# Shaping a helical minibinder against CyaY

The starting design was a 65-residue minibinder that laid two helices across the β-sheet and neighbouring turns of CyaY, an iron-sulfur cluster assembly protein from Escherichia coli. All structures and binding outcomes here were computed, and none was measured experimentally.

Target sequence: MNDSEFHRLADQLWLTIEERLDDWDGDSDIDCEINGGVLTITFENGSKIIINRQEPLHQVWLATKQGGYHFDLKGDEWICDRSGETFWDLLEQAATQQAGETVSFR

Starting binder: MNEEEEQEVLDIYVEINQALTRLFYFLPKDSEDREIVKRLLEIAWRLYDAIIFRALAERERERRQ

The two are predicted to dock like this:
């Protein structure tokens, strides 16, 4: 995988998250901001999820209240390099815990 | 930390991450120094993560009072 392909696929990941949260209609407020490529999700209780891309490693990095994770692009899926779980499963799990309601991005 | 201070820490992290990424691509593709830069990217991220999540944990404890 080359750097251009990584950028394109990471951009799609960011766009999906951003669009879902812009359209968010759940019971609690969820805010999404992007600063210098770093995507920050802020929940009503003040907790955060922080997501960044790391071009030199071709990875996406995720920091949540429950833990930190690194993802490799395997085909068209972002896969945790330690557990094999998908990015979406881990993001949804953390976001659901931190929001106090079910949060889905798929 | 307040929200303004958290934003400043984020801005600093972004600058560090961008500088390390530029250095990575400046170095020759076969340079062993590229591996060192990858470790620096990890350290910078871990520091940012620790600073932010520690500040959030402190605020959570204060809100319970």
């Amino acid at each position: 995988m080359n750097d251009s392909e990584f950028h394109r696929l990471a951009d799609q990941l960011w766009l999906t998250i951003e669009e879902r949260l812009d359209d968010w209609d759940g019971d609690s407020d969820i805010d999404c901001e992007i600063n210098g490529g770093v995507l920050t999700i802020t929940f009503e209780n003040g907790s955060k999820i922080i997501i960044n891309r790391q071009e030199p490693l071709h990875q996406v990095w995720l920091a949540t209240k429950q833990g930190g994770y690194h993802f490799d692009l395997k085909g068209d899926e972002w896969i945790c390099d330690r557990s094999g779980e998908t990015f979406w499963d881990l993001l949804e799990q953390a976001a659901t815990q931190q929001a106090g309601e079910t949060v889905s991005f798929r | 930390m307040n929200e303004e201070e958290e934003q400043e820490v984020l801005d600093i992290y972004v600058e560090i991450n961008q500088a390390l990424t530029r250095l990575f691509y400046f170095l020759p593709k076969d340079s062993e120094d590229r591996e060192i830069v990858k470790r620096l990217l990890e350290i910078a991220w871990r520091l940012y993560d620790a600073i932010i999540f520690r500040a959030l944990a402190e605020r959570e404890r204060e809100r319970r009072q």

On the binder's first helix, Leu10 rested against target Asn35 and Val38, while Tyr13 and Asn17 hydrogen-bonded to target Gln54. On its second helix, Trp45 covered target Ile50, Asn52, Trp61, Leu62 and Ala63, and binder Phe53 lay on target Ala63 and Thr64. Each variant was made from the best design so far, the incumbent, and compared with it.

## 1. N17L+I52V

N17L+I52V was predicted to be highly unfavorable for binding. Binder Asn17 had hydrogen-bonded to target Gln54, and binder Ile52 had leaned on target Ile50. Leucine's side chain cannot hydrogen-bond and valine has less reach, but the variant could not be placed reliably, leaving the cause unresolved. The starting design stayed.

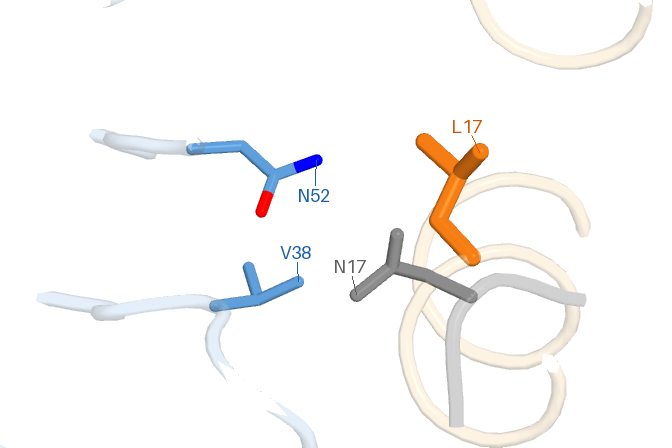
N17L near target Val38 and Asn52, binders overlaid, with the old side chain gray, the new one orange and target residues blue. In every panel, a dashed line is a polar contact in that particular model; the text counts only contacts that most of the models share.

## 2. N17T

With N17T, the binder was expected to bind far less avidly. Threonine only grazed target Asn52 and Gln54, and the hydrogen bond to Gln54 disappeared. Although polar, this short, branched side chain probably could not reach its partner. The variant was discarded.

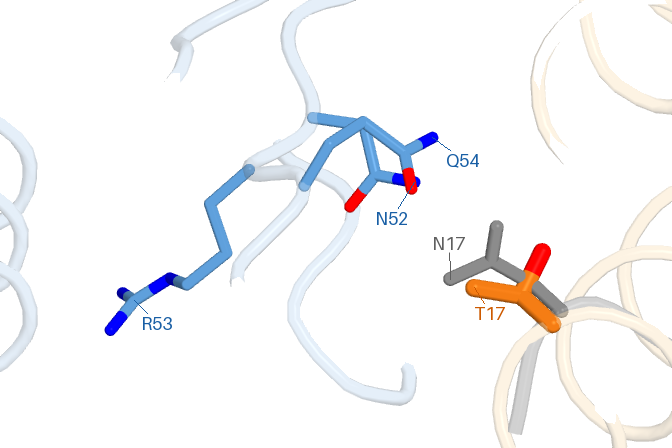
N17T beside target Asn52, Arg53 and Gln54.

## 3. Y25F

Versus the incumbent, Y25F was predicted to be a slightly stronger binder. Removing the hydroxyl cost a hydrogen bond to target Asp3, but the ring still lay against target Asp3 and Glu55 and now met Pro56. Nonpolar contact with proline may have offset the loss. Y25F was carried forward.

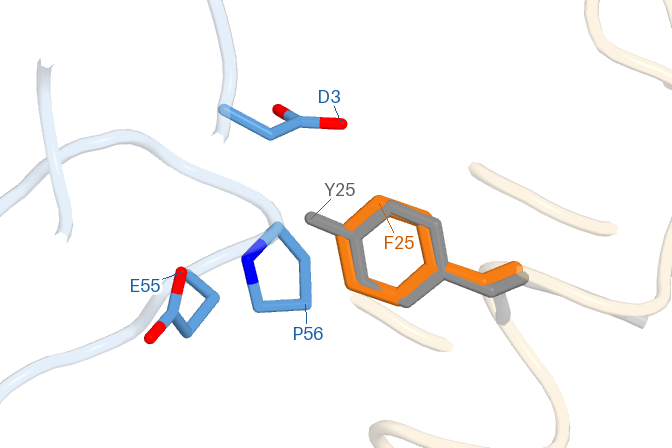
Y25F beside target Asp3, Glu55 and Pro56.

## 4. L56M

L56M was computed to be favorable for binding. Leucine had touched target Lys48, whereas the longer, more flexible methionine also reached Ser47. Binder Phe53 additionally met target Lys65. The broader packing may have helped in this particular background, and L56M joined the incumbent.

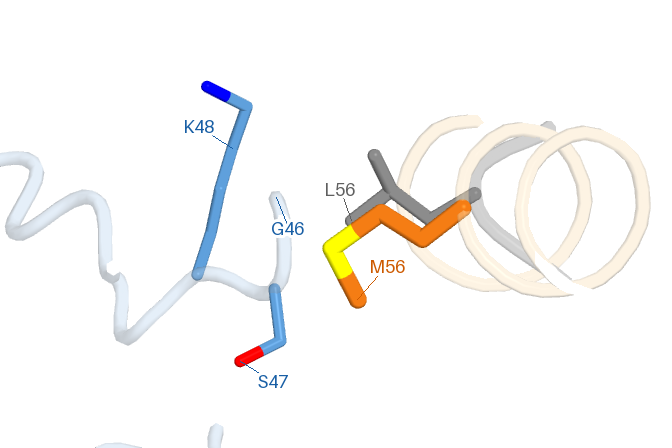
L56M near target Gly46, Ser47 and Lys48.

## 5. D11N

With D11N, the binder was expected to bind much as before. Aspartate had only brushed target Asn35, and asparagine found no lasting partner, suggesting that this charge mattered little. Binder Phe25 lost target Asp3, and binder Phe53 lost target Lys65, without evident cost. The incumbent stood.

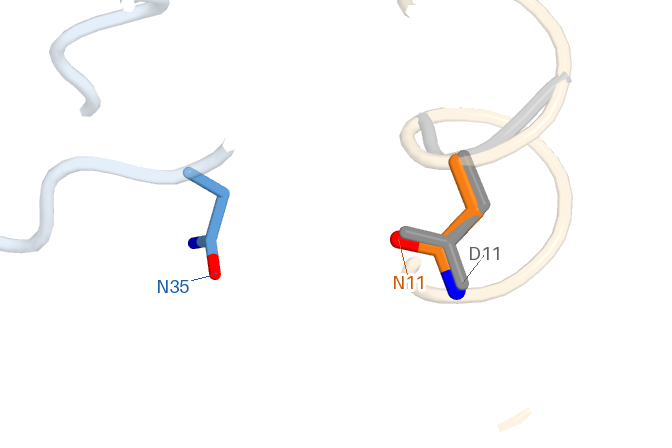
D11N near target Asn35.

## 6. F53G

Against the incumbent, F53G was predicted to be a far weaker binder. The ring had covered target Ala63, Thor64 and Lys65, while glycine held no stable contact. The binder shifted, its Leu10 moving from target Asn35 and Val38 to Lys48 and Ile50. The ring probably anchored the pose, and glycine also tends to destabilize helices. Phe53 stayed.

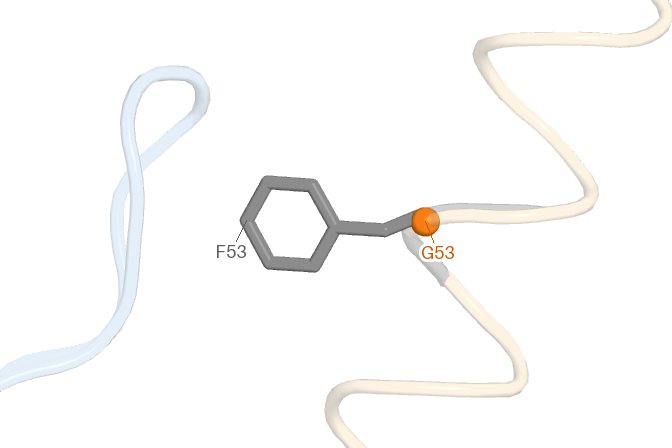
F53G, with the old and new binders overlaid.

## 7. V14Y+D49T

V14Y+D49T was modelled as favorable for binding. Tyrosine sat on target Gly36 as valine had, while threonine settled against target Ala63, which aspartate had scarcely reached. Binder Trp45, Ile52 and Phe53 gained target Ile51, Lys48 and Ile50, respectively, although Phe53 left target Lys65. Threonine's methyl group plausibly suited alanine better than a carboxylate did, but neither substitution was tested alone. Both were carried forward.

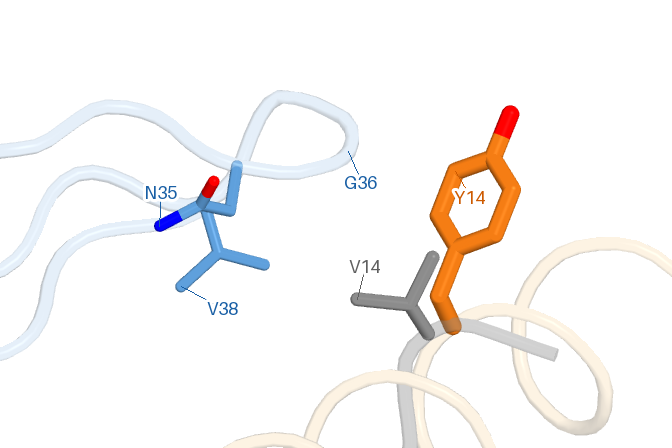
V14Y near target Asn35, Gly36 and Val38.

## 8. L10W+E42N

With L10W+E42N, the binder was expected to bind far less avidly. Both positions kept their target partners: Asn35 and Val38 for position 10, Trp61 and His70 for position 42. However, binder Tyr13 lost target Val38 and Gln54, and binder Trp45 lost target Ile51. The bulky new indole may have disturbed its neighbours, though E42N could also have been responsible. Neither was kept.

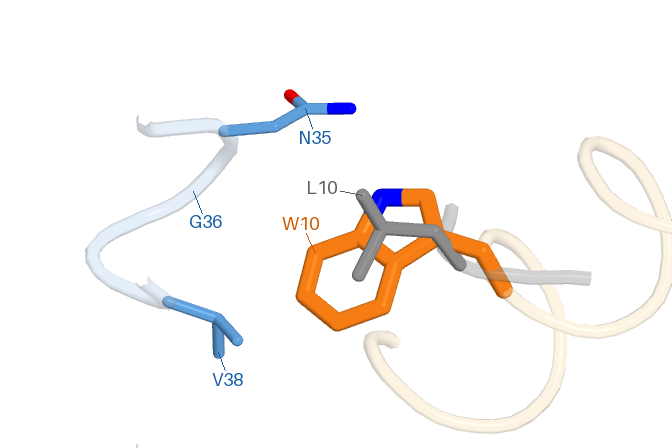
L10W beside target Asn35, Gly36 and Val38.

## 9. N17Y

Versus the incumbent, N17Y was predicted to be about as good a binder. Tyrosine gave up the hydrogen bond to target Gln54, but lay against Arg53 and Gln54 and bonded to the target backbone at Arg53 and Glu55. One way of engaging this patch apparently replaced another. The incumbent remained.

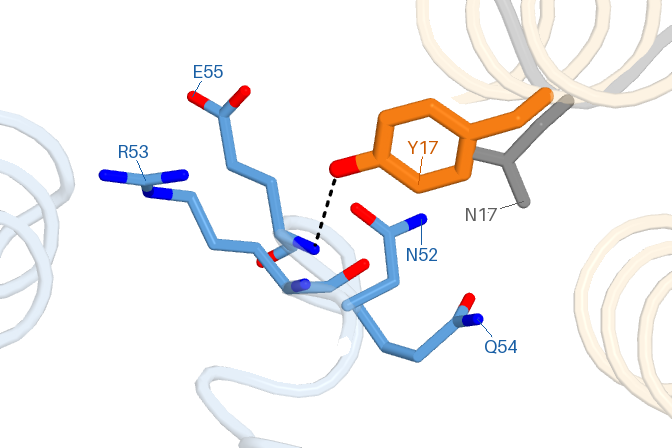
N17Y beside target Asn52, Arg53, Gln54 and Glu55.

## 10. Y13W+N17H

Y13W+N17H was computed to be unfavorable for binding. Tryptophan touched target Val38 and Asn52 but lacked tyrosine's hydrogen bonds to Asn52 and Gln54. Histidine bonded to target Asn52 and the Arg53 backbone instead of Gln54. Neither position now held Gln54, which may explain the decline. The pair was dropped.

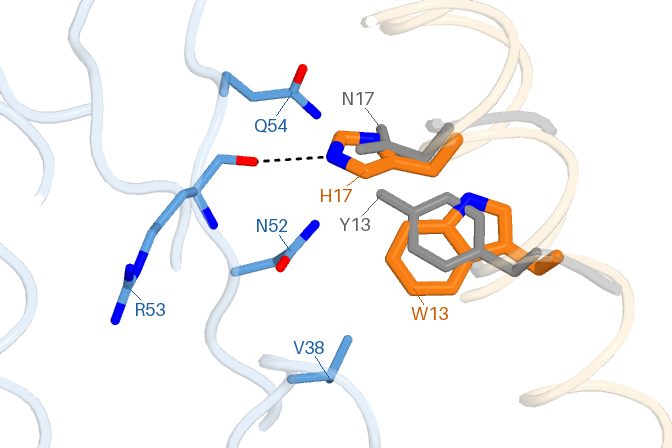
Y13W+N17H near target Val38, Asn52, Arg53 and Gln54.

## 11. M56L

With M56L, predicted binding stayed about the same. Leucine now reached both target Ser47 and Lys48, as methionine did, so methionine's earlier advantage seemed to depend on context. A salt bridge from binder Glu60 to target Lys65 vanished without apparent penalty. The incumbent kept Met56.

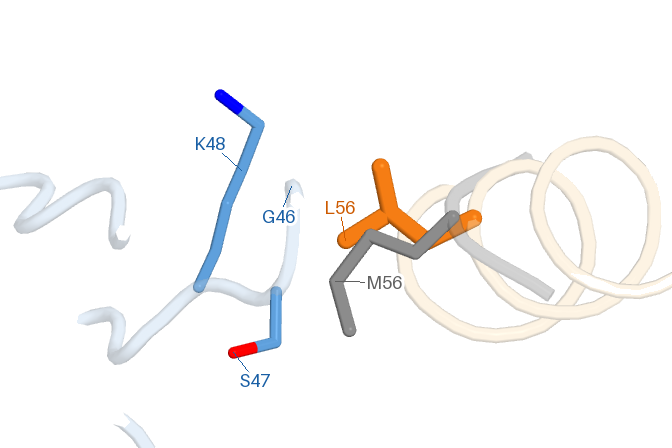
M56L near target Gly46, Ser47 and Lys48.

## 12. Y14V+N17D

Compared with the incumbent, Y14V+N17D was predicted to be a slightly stronger binder. Valine preserved the contact with target Gly36. Aspartate hydrogen-bonded to target Asn52 as well as Gln54, while binder Tyr13 released Gln54. A carboxylate can accept bonds from both amides, a plausible benefit that was not isolated. Both substitutions were adopted, restoring the original Val14.

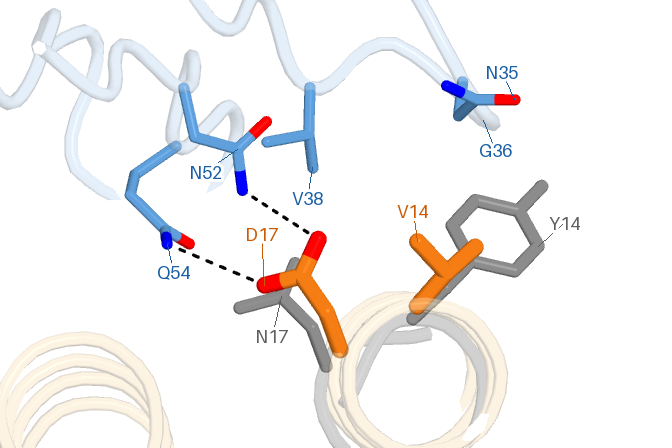
Y14V+N17D near target Asn35, Gly36, Val38, Asn52 and Gln54.

## 13. F25Y

F25Y was modelled as neutral for binding. Tyrosine stayed against target Asp3 and exchanged packing with target Glu55 and Pro56 for a hydrogen bond to the Glu55 backbone. The two rings thus appeared nearly interchangeable, and Phe25 remained.

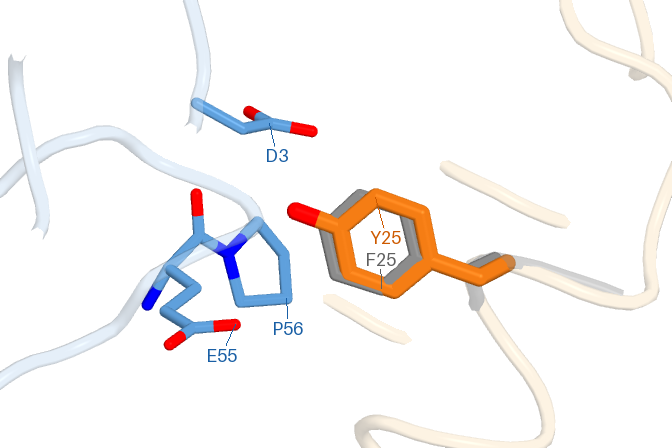
F25Y beside target Asp3, Glu55 and Pro56.

## 14. L10M+W45F

With L10M+W45F, the binder was expected to bind about as avidly as before. Methionine kept target Asn35 but lost Val38. Phenylalanine gave up target Ile51 and Leu62 while still covering Ile50, Asn52, Trp61 and Ala63. A smaller aromatic ring apparently sufficed here, but the incumbent was unchanged.

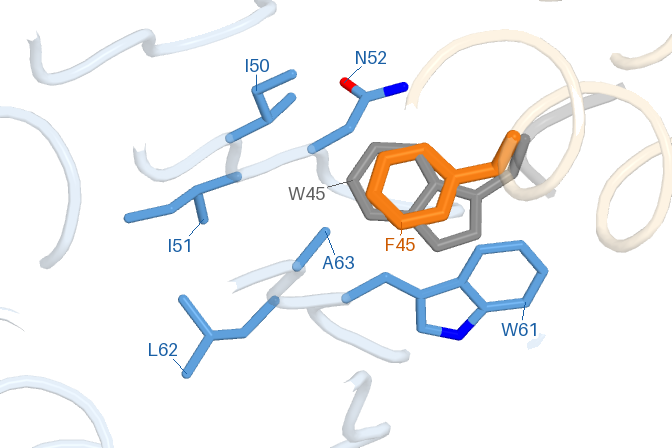
W45F among target Ile50, Ile51, Asn52, Trp61, Leu62 and Ala63.

## 15. M56E

Versus the incumbent, M56E was predicted to be a comparable binder. Glutamate left target Lys48, lay against Gly46 and Ser47, and hydrogen-bonded to the Ser47 backbone. This end of the site seemed to accept polar and nonpolar side chains alike. Met56 was retained.

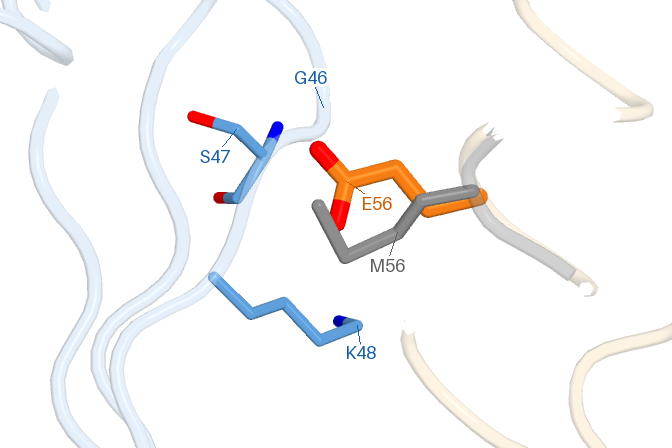
M56E near target Gly46, Ser47 and Lys48.

## 16. L41S+F53Y

L41S+F53Y was computed to be neutral for binding. Serine lost leucine's contact with target Pro56 and merely skimmed Gln54 and Trp61. Tyrosine preserved the ring's packing on target Ala63 and Thr64, added Lys65, and hydrogen-bonded to the target backbone at Lys48, Ala63 and Thr64. A loss and a gain may have cancelled, or both may have been minor. Neither was adopted.

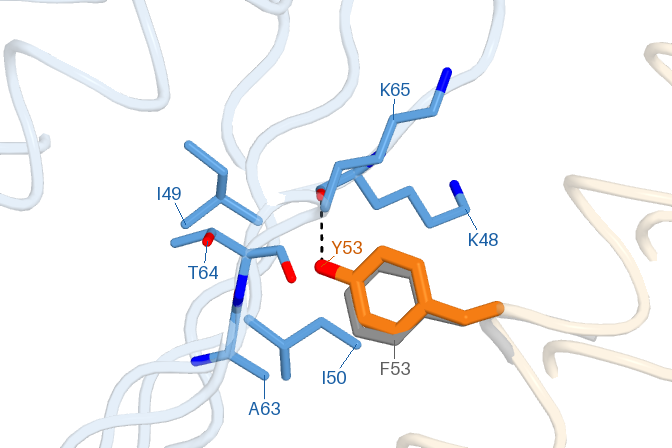
F53Y among target Lys48, Ile49, Ile50, Ala63, Thr64 and Lys65.

## 17. W45F+F53A

With W45F+F53A, the binder was expected to bind far less avidly. Alanine lost hold of target Ala63 and Thr64, and the pose moved, with binder Phe45 sliding from target Ile50 and Asn52 toward Gly68 and His70. Because W45F had been tolerated alongside L10M, whereas F53G had also displaced the binder, the missing ring at position 53 was the likelier cause. The incumbent stood.

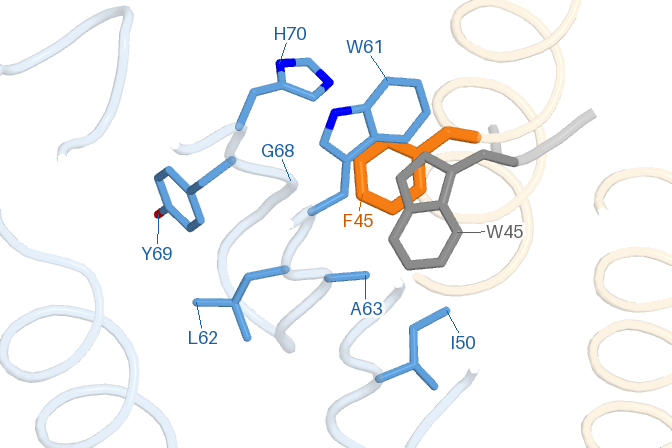
W45F among target Ile50, Trp61, Leu62, Ala63, Gly68, Tyr69 and His70.

## What the predictions favored

Variant 12 was the best design, carrying N17D+Y25F+D49T+L56M relative to the start. It was predicted to bind far better than the starting design, through a confidently modelled interface.

Final binder: MNEEEEQEVLDIYVEIDQALTRLFFFLPKDSEDREIVKRLLEIAWRLYTAIIFRAMAERERERRQ

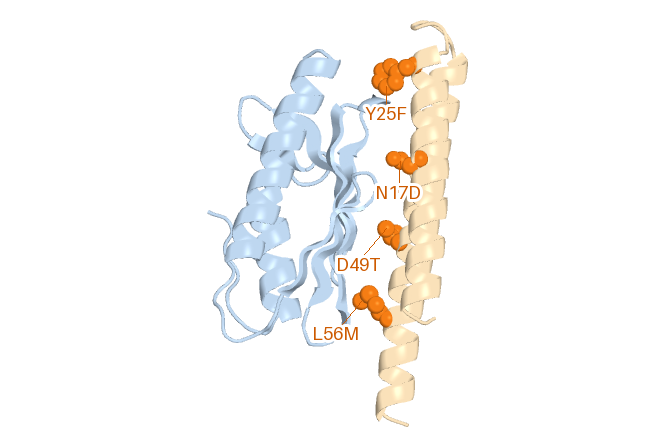
The final complex, with the target pale blue, the binder pale orange and side chains that differ from the start as orange spheres.

The predictions most clearly favored an aromatic ring at binder position 53, over target Ala63 and Thr64, and a side chain at binder position 17 that engaged target Gln54. Aspartate, asparagine and tyrosine all served at 17. The best design also placed an aromatic residue at 45 across the target's sheet, Tyr13 within bonding reach of target Asn52, and Thr49 against target Ala63, although these were tested only in pairs. Binder position 25 accepted phenylalanine or tyrosine, and position 56 accepted methionine, leucine or glutamate.

The predictions argued against glycine or alanine at 53, threonine at 17, and the combinations N17L+I52V, Y13W+N17H and L10W+E42N. Overall, they favored aromatic cover over CyaY's sheet together with well-placed hydrogen bonds to its Asn52 and Gln54.